The target is a DUF4943 domain-containing protein from Pedobacter sp. Hv1: MLSILVLFTSGCKKKDTPQDPVEQYVTLLKSNTYEKYTPIPKFTKDQIGALLKHANDTQVIQNFPIPMASSFSPYPEKKVGIIILYTIEGIRLQSLSGPSTRLHVTDSATPQRTVDLAEVFSYYSNWWDKNKDKSAEDLKKISPFEGTTLFW

The starting design is a 66-residue minibinder: NKEEIKEYLKIIEQMIEFLNKAADKVYEMRKKNPGDKDLEELEKFLMPILVILMEIYQKLKRIINQ

Predicted starting complex, target first:
Amino acid sequence: MLSILVLFTSGCKKKDTPQDPVEQYVTLLKSNTYEKYTPIPKFTKDQIGALLKHANDTQVIQNFPIPMASSFSPYPEKKVGIIILYTIEGIRLQSLSGPSTRLHVTDSATPQRTVDLAEVFSYYSNWWDKNKDKSAEDLKKISPFEGTTLFW
Amino acid sequence: NKEEIKEYLKIIEQMIEFLNKAADKVYEMRKKNPGDKDLEELEKFLMPILVILMEIYQKLKRIINQ
Repeated sequence: MLSILVLFTSGCKKKDTPQDPVEQYVTLLKSNTYEKYTPIPKFTKDQIGALLKHANDTQVIQNFPIPMASSFSPYPEKKVGIIILYTIEGIRLQSLSGPSTRLHVTDSATPQRTVDLAEVFSYYSNWWDKNKDKSAEDLKKISPFEGTTLFW
Repeated sequence: NKEEIKEYLKIIEQMIEFLNKAADKVYEMRKKNPGDKDLEELEKFLMPILVILMEIYQKLKRIINQ
């Protein structure tokens, strides 16, 4: 019994095992080591569920993918979760460049307000629960913000 | 030929920064003209160009770091 526990603590690291690309992406974001001018990785629909596990993470980060048209250095600090939700929207739209030039959600009814991470996450979580078994082409047509005034 | 590649990296970086500024201007114009289809199309045109330039930058950077 005790010998098995010692084995687990002393040498069970896998040196060359490939890290899950979603977890690798999240690690780069949370460690503030995402390189300048690095595009968002090309994920597929099958990775949305894994991304959603991180989509309500409130950790503030400084190094994240530059959206194509956001104001450059210094960038406003962003929460990890909003970067993940931006990534998911890019997958939904099948867009190499993401959903917009912005790393935030706006409400056209109150455009001075930045929409909270928890609110954006709730729309994507609900949308995924309802639509995860649909085709990638169907997901492109079904917005998490359907019937609202929210946009990227 | 690493010195030439370093020169190309500077040029690519300048192109990315120029297009970022152009895209920021388009965004400001869209806020003032919500629903303008020409501005929407212009933003959609600029976004893939930026991604391609970023990919080129990263490929060249990897070459000189060998």

The binder's two helices lie against a site made largely of loops, including target Glu35 to Pro39 and Ser97 to Arg102. All structures and binding effects here are model predictions, and experiments might show something different.

What does E43D do in the binder's second helix? It is predicted to strengthen binding greatly and is carried forward. Binder Glu43 forms a salt bridge with target Arg102 and a hydrogen bond with target Thr101. Aspartate gives up the bridge but adds hydrogen bonds to target Ser100 and the Thr101 backbone, while binder Asp24 pairs with the arginine instead. The shorter acid seems to fit this loop better.

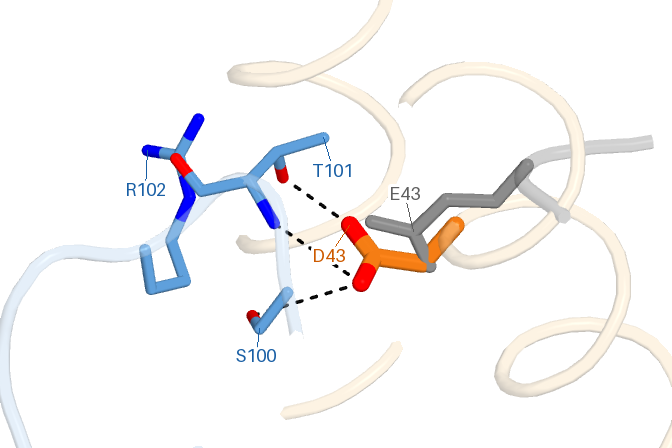
E43D, with the old side chain gray, the new one orange, and target Ser100, Thr101 and Arg102 blue. Only one of the repeated predictions is pictured each time, with dashes for its possible hydrogen bonds; the description keeps to bonds found in a majority of the models.

How does N20D+K21F+L50I fare? This variant is expected to be a stronger binder and becomes the best design so far. Three positions that had little or no contact now engage: Asp20 forms a salt bridge with target Arg102, Phe21 rests against target Phe72, and Ile50 meets target Pro67. Both charge pairing and nonpolar contact may contribute.

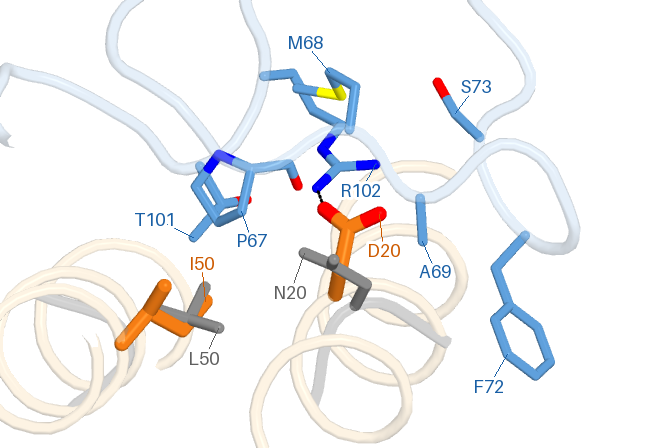
N20D and L50I near target Pro67, Phe72 and Arg102.

What follows from Y27H, in the first helix? Predicted binding weakens, so the tyrosine stays. Binder Tyr27 spans target Arg102, His104, Thr106, Phe151 and Trp152, with a hydrogen bond to the threonine. Histidine keeps only target Arg102 and His104, hydrogen bonding to the latter. Its smaller ring probably cannot cover the patch.

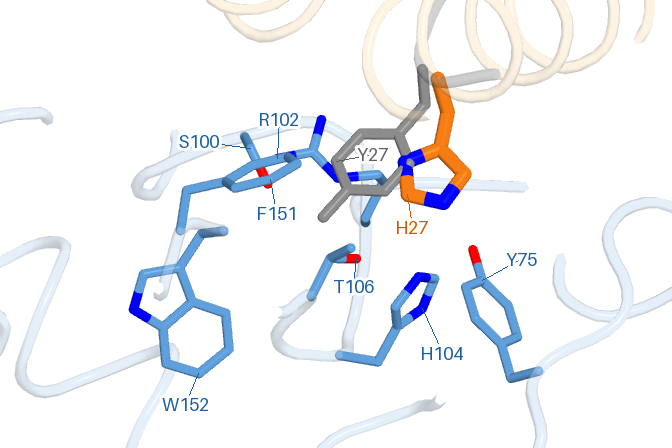
Y27H beside target Arg102, His104, Thr106, Phe151 and Trp152.

And E13D+Y27H+Q58D? It is inferior by the score and is dropped. Binder Asp13 retains the polar links to target Lys36 and Tyr37, but binder His27 again covers less surface, and Asp58 loses glutamine's hydrogen bond to the target's Lys36 backbone. Y27H alone could account for the decline.

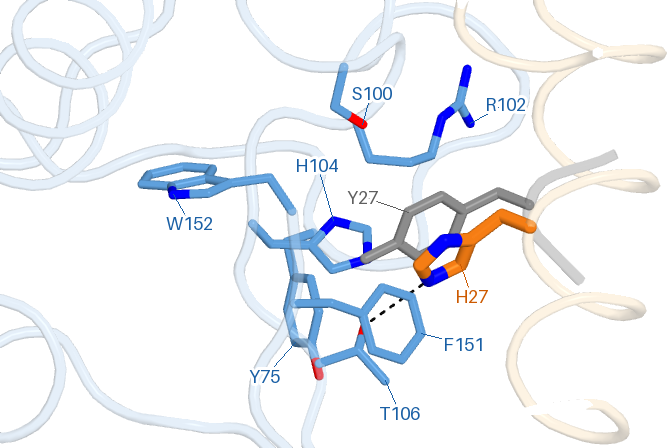
Y27H with target Arg102, His104 and Thr106.

Does Q58H, late in the second helix, make a difference? Predicted binding is about the same, and Gln58 stays. Histidine keeps the hydrogen bond to the target's Lys36 backbone and adds others to target Tyr37 and Thr38. Extra contacts do not guarantee a gain.

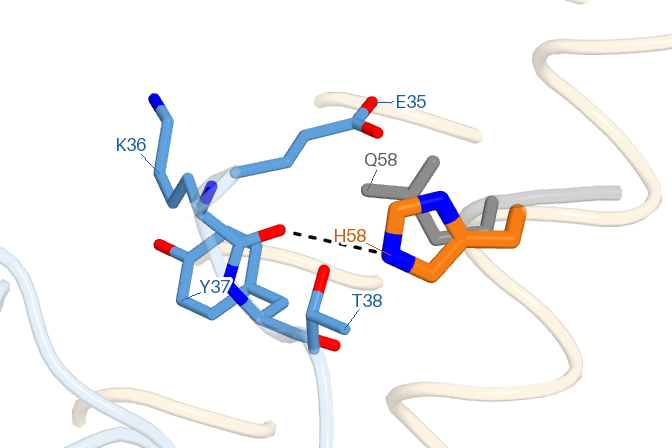
Q58H alongside target Glu35, Lys36, Tyr37 and Thr38.

What is the effect of R30Q+D43M+E55L? It is predicted to diminish binding sharply and is discarded. Methionine cannot reproduce the hydrogen bonds from binder Asp43 to target Ser100 and Thr101, and Gln30 loses arginine's bond to the backbone of target Trp152. New packing of binder Leu55 against target Pro39 apparently falls short of compensating.

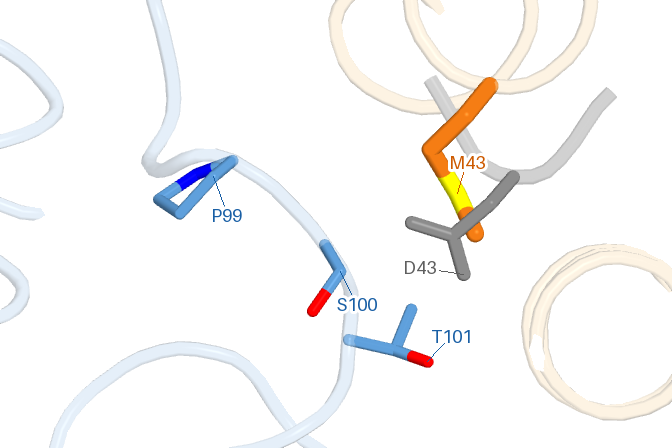
D43M next to target Pro99, Ser100 and Thr101.

How does E17W+D24Q+Y27N compare? It is expected to be a weaker binder and is set aside. Binder Trp17 gains contacts with target Tyr37 and Phe72, but binder Asn27 gives up most of tyrosine's packing. Neutral Gln24 loses the salt bridge to target Arg102, and binder Asp20 loses its own. These losses plausibly outweigh the gain.

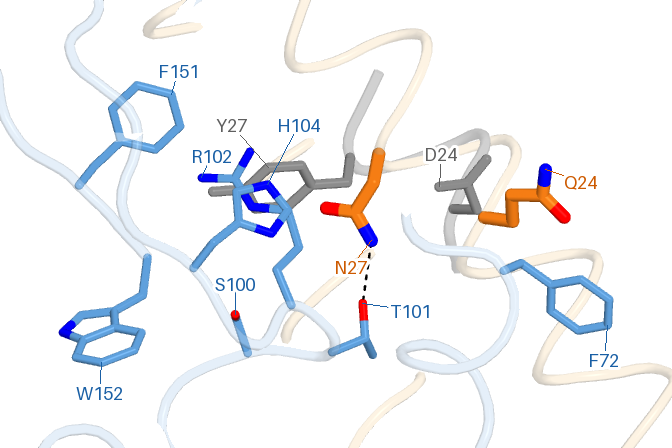
Y27N and D24Q near target Thr101, Arg102 and His104.

What about A23I, in the first helix? The variant is far inferior by the score, so alanine remains. Either side chain touches target Thr101, but with isoleucine, target Arg102 parts from binder Asp20 and Asp24 and pairs with binder Asp43. The branched side chain may crowd this charged cluster.

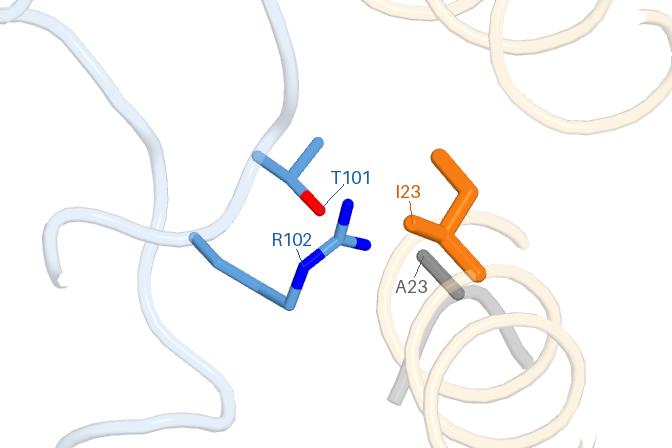
A23I beside target Thr101 and Arg102.

Where does E13D+E28D+V51N land? It scores about level with the best design so far and is not adopted. Asp13 preserves glutamate's contacts with target Lys36 and Tyr37, and binder position 28 has no steady partner either way. Asn51 keeps valine's contact with target Ser97 but loses target Pro39, at no evident net cost.

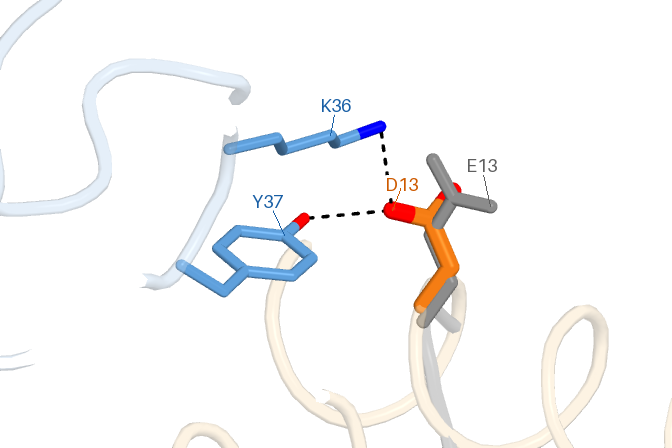
E13D with target Lys36 and Tyr37.

What happens with E13K+K31N+Y57K? Binding is predicted to weaken greatly, and the variant is dropped. Reversing the charge at binder position 13 removes its links to target Lys36 and Tyr37, while Asn31 loses lysine's contact with target Thr106. Binder Lys57 gains a salt bridge to target Glu35, but the whole binder shifts, making the cause hard to isolate.

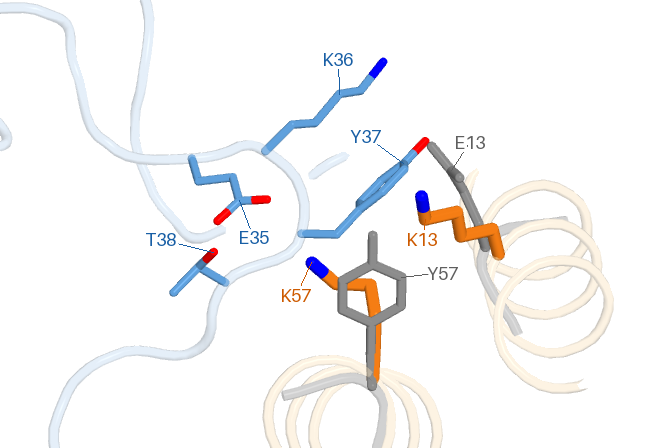
Y57K and E13K near target Glu35, Lys36 and Tyr37, with the old binder overlaid on the new pose.

Does N1G, at the binder's amino terminus, matter? Predicted binding is essentially unchanged, and Asn1 stays. Neither residue makes lasting contact with the target.

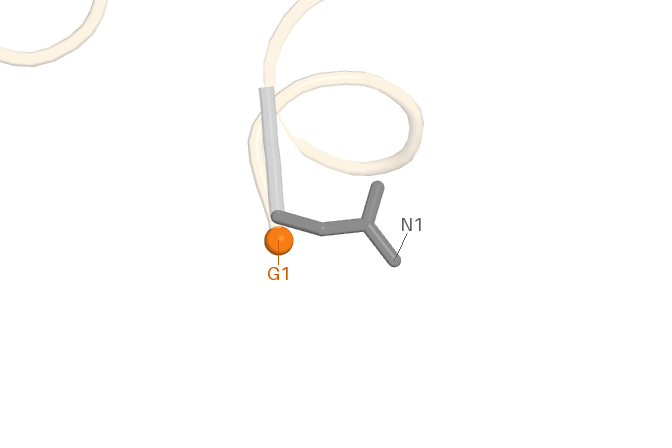
N1G, with no target residue near enough to draw.

What does P48K+M54Q+I63E do to the design? These second-helix substitutions are predicted to boost binding and are carried forward. Gln54 keeps methionine's contacts with target Tyr37 and Pro39 while shedding the others, and binder Gln58 gains packing and a backbone hydrogen bond at that tyrosine. Lys48 only grazes target Ser97, where proline rested, and binder position 63 stays off the interface. The contacts do not clearly explain the gain; removing a proline may steady the helix.

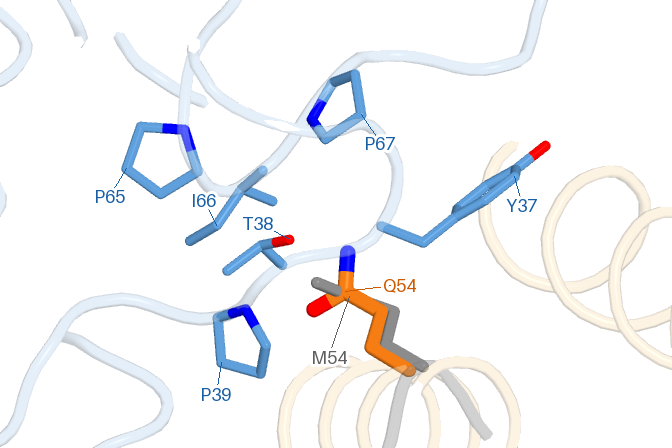
M54Q among target Tyr37, Thr38, Pro39 and Pro67.

How does L46F, in the same helix, perform? Expected binding stays much the same, so leucine is retained. Both side chains merely brush target Thr101, and the larger ring finds no new partner.

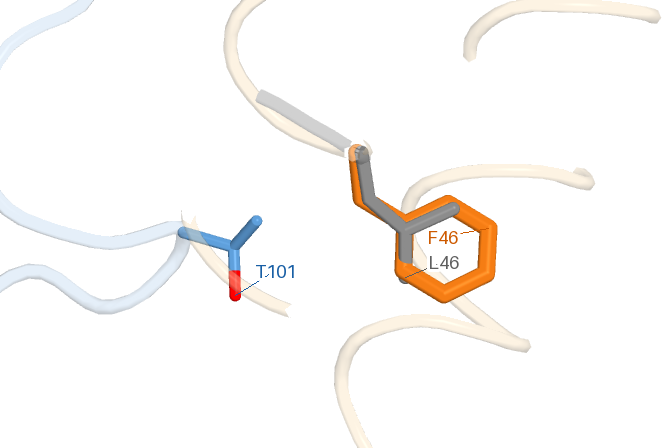
L46F near target Thr101.

What comes of E13K+D24Y+K48M? It is predicted to diminish binding and is not kept. Tyr24 cannot supply aspartate's salt bridge to target Arg102, and Lys13 loses glutamate's contact with target Tyr37. Binder position 48 remains marginal, so the other two substitutions are the likelier causes.

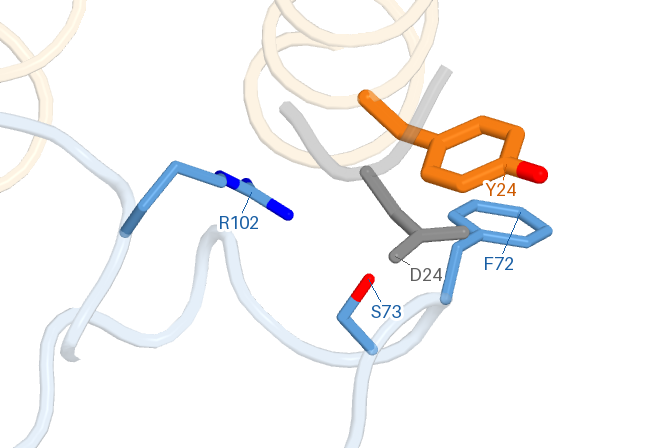
D24Y beside target Phe72, Ser73 and Arg102.

How about E17Q+Q54E+K61H? It is expected to be a much weaker binder and is discarded. Beforehand, Glu17 hardly reaches the target, Gln54 lies against target Tyr37 and Pro39, and Lys61 pairs with target Glu35. The variant cannot be placed reliably, so its contacts offer no explanation, though adding an acid and removing a lysine near that glutamate could be unfavorable.

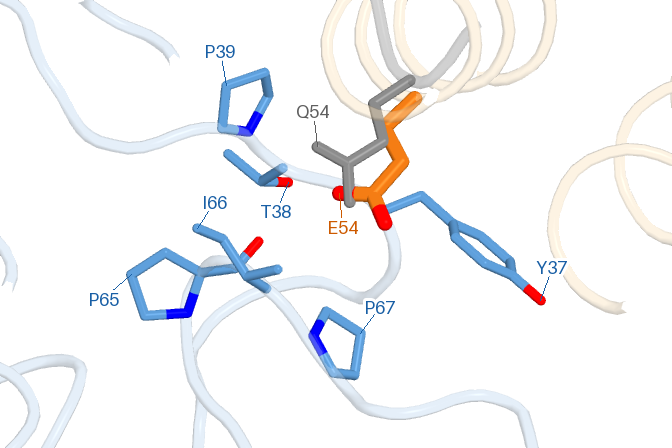
Q54E near target Tyr37, Pro39 and Pro67, with the variant overlaid on the earlier design's pose.

What does F21I change in the first helix? The score is about even, and Phe21 stays. Isoleucine loses the contact with target Phe72, suggesting that this aromatic pairing contributes little.

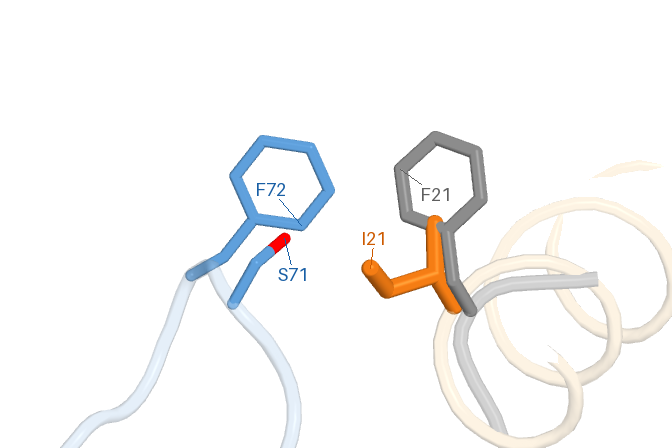
F21I with target Ser71 and Phe72.

How does Y27L+R30E+D43E turn out? It is far inferior by the score and is dropped. Of tyrosine's partners, Leu27 keeps only target Arg102, and Glu30 loses arginine's contacts with target Phe151 and Trp152. Glu43 regains its bridge to target Arg102 but leaves target Ser100, and the binder moves. The result fits the earlier single substitutions at binder positions 27 and 43.

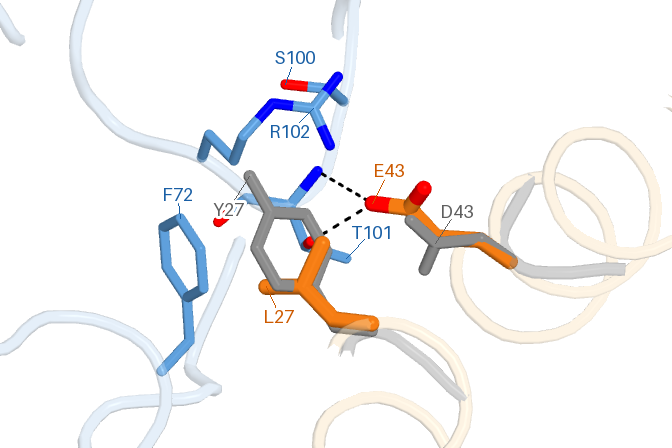
Y27L and D43E near target Ser100, Thr101 and Arg102, with the old binder overlaid on the new pose.

The best design overall carries N20D+K21F+E43D+P48K+L50I+M54Q+I63E and is predicted to bind far more strongly than the start: NKEEIKEYLKIIEQMIEFLDFAADKVYEMRKKNPGDKDLEELDKFLMKIIVILQEIYQKLKREINQ

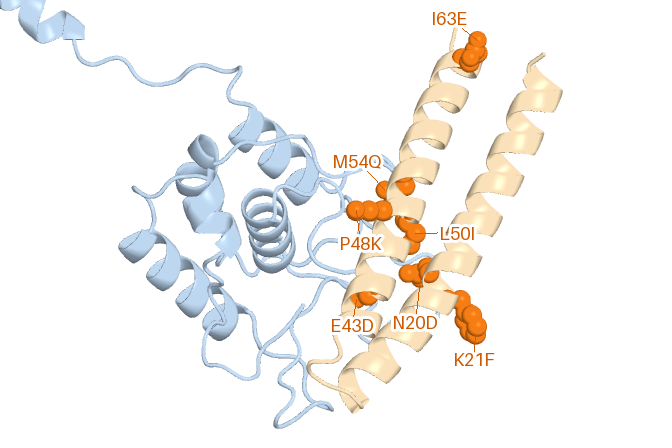
The final complex, with the target pale blue, the binder pale orange and the substituted side chains as orange spheres.

The predictions favor a binder fitted closely around target Ser100, Thr101 and Arg102. Single substitutions give the clearest guidance: a short, hydrogen-bonding aspartate at binder position 43, a small alanine at 23, and a tyrosine at 27 that reaches target Thr106, Phe151 and Trp152. Combined substitutions suggest keeping acids at binder positions 20 and 24 for target Arg102, and binder Arg30 for the target's Trp152 backbone.

At the other end of the site, the favored design places its Glu13, Ile16, Gln54, Tyr57 and Gln58 around target Tyr37, and its Lys61 opposite target Glu35. Binder Met47 and Val51 provide nonpolar packing in between. The predictions argue against bulk at binder position 23, a smaller side chain at 27 or a longer one at 43 and, less certainly, against lysine at 13 or removing the acid at 24.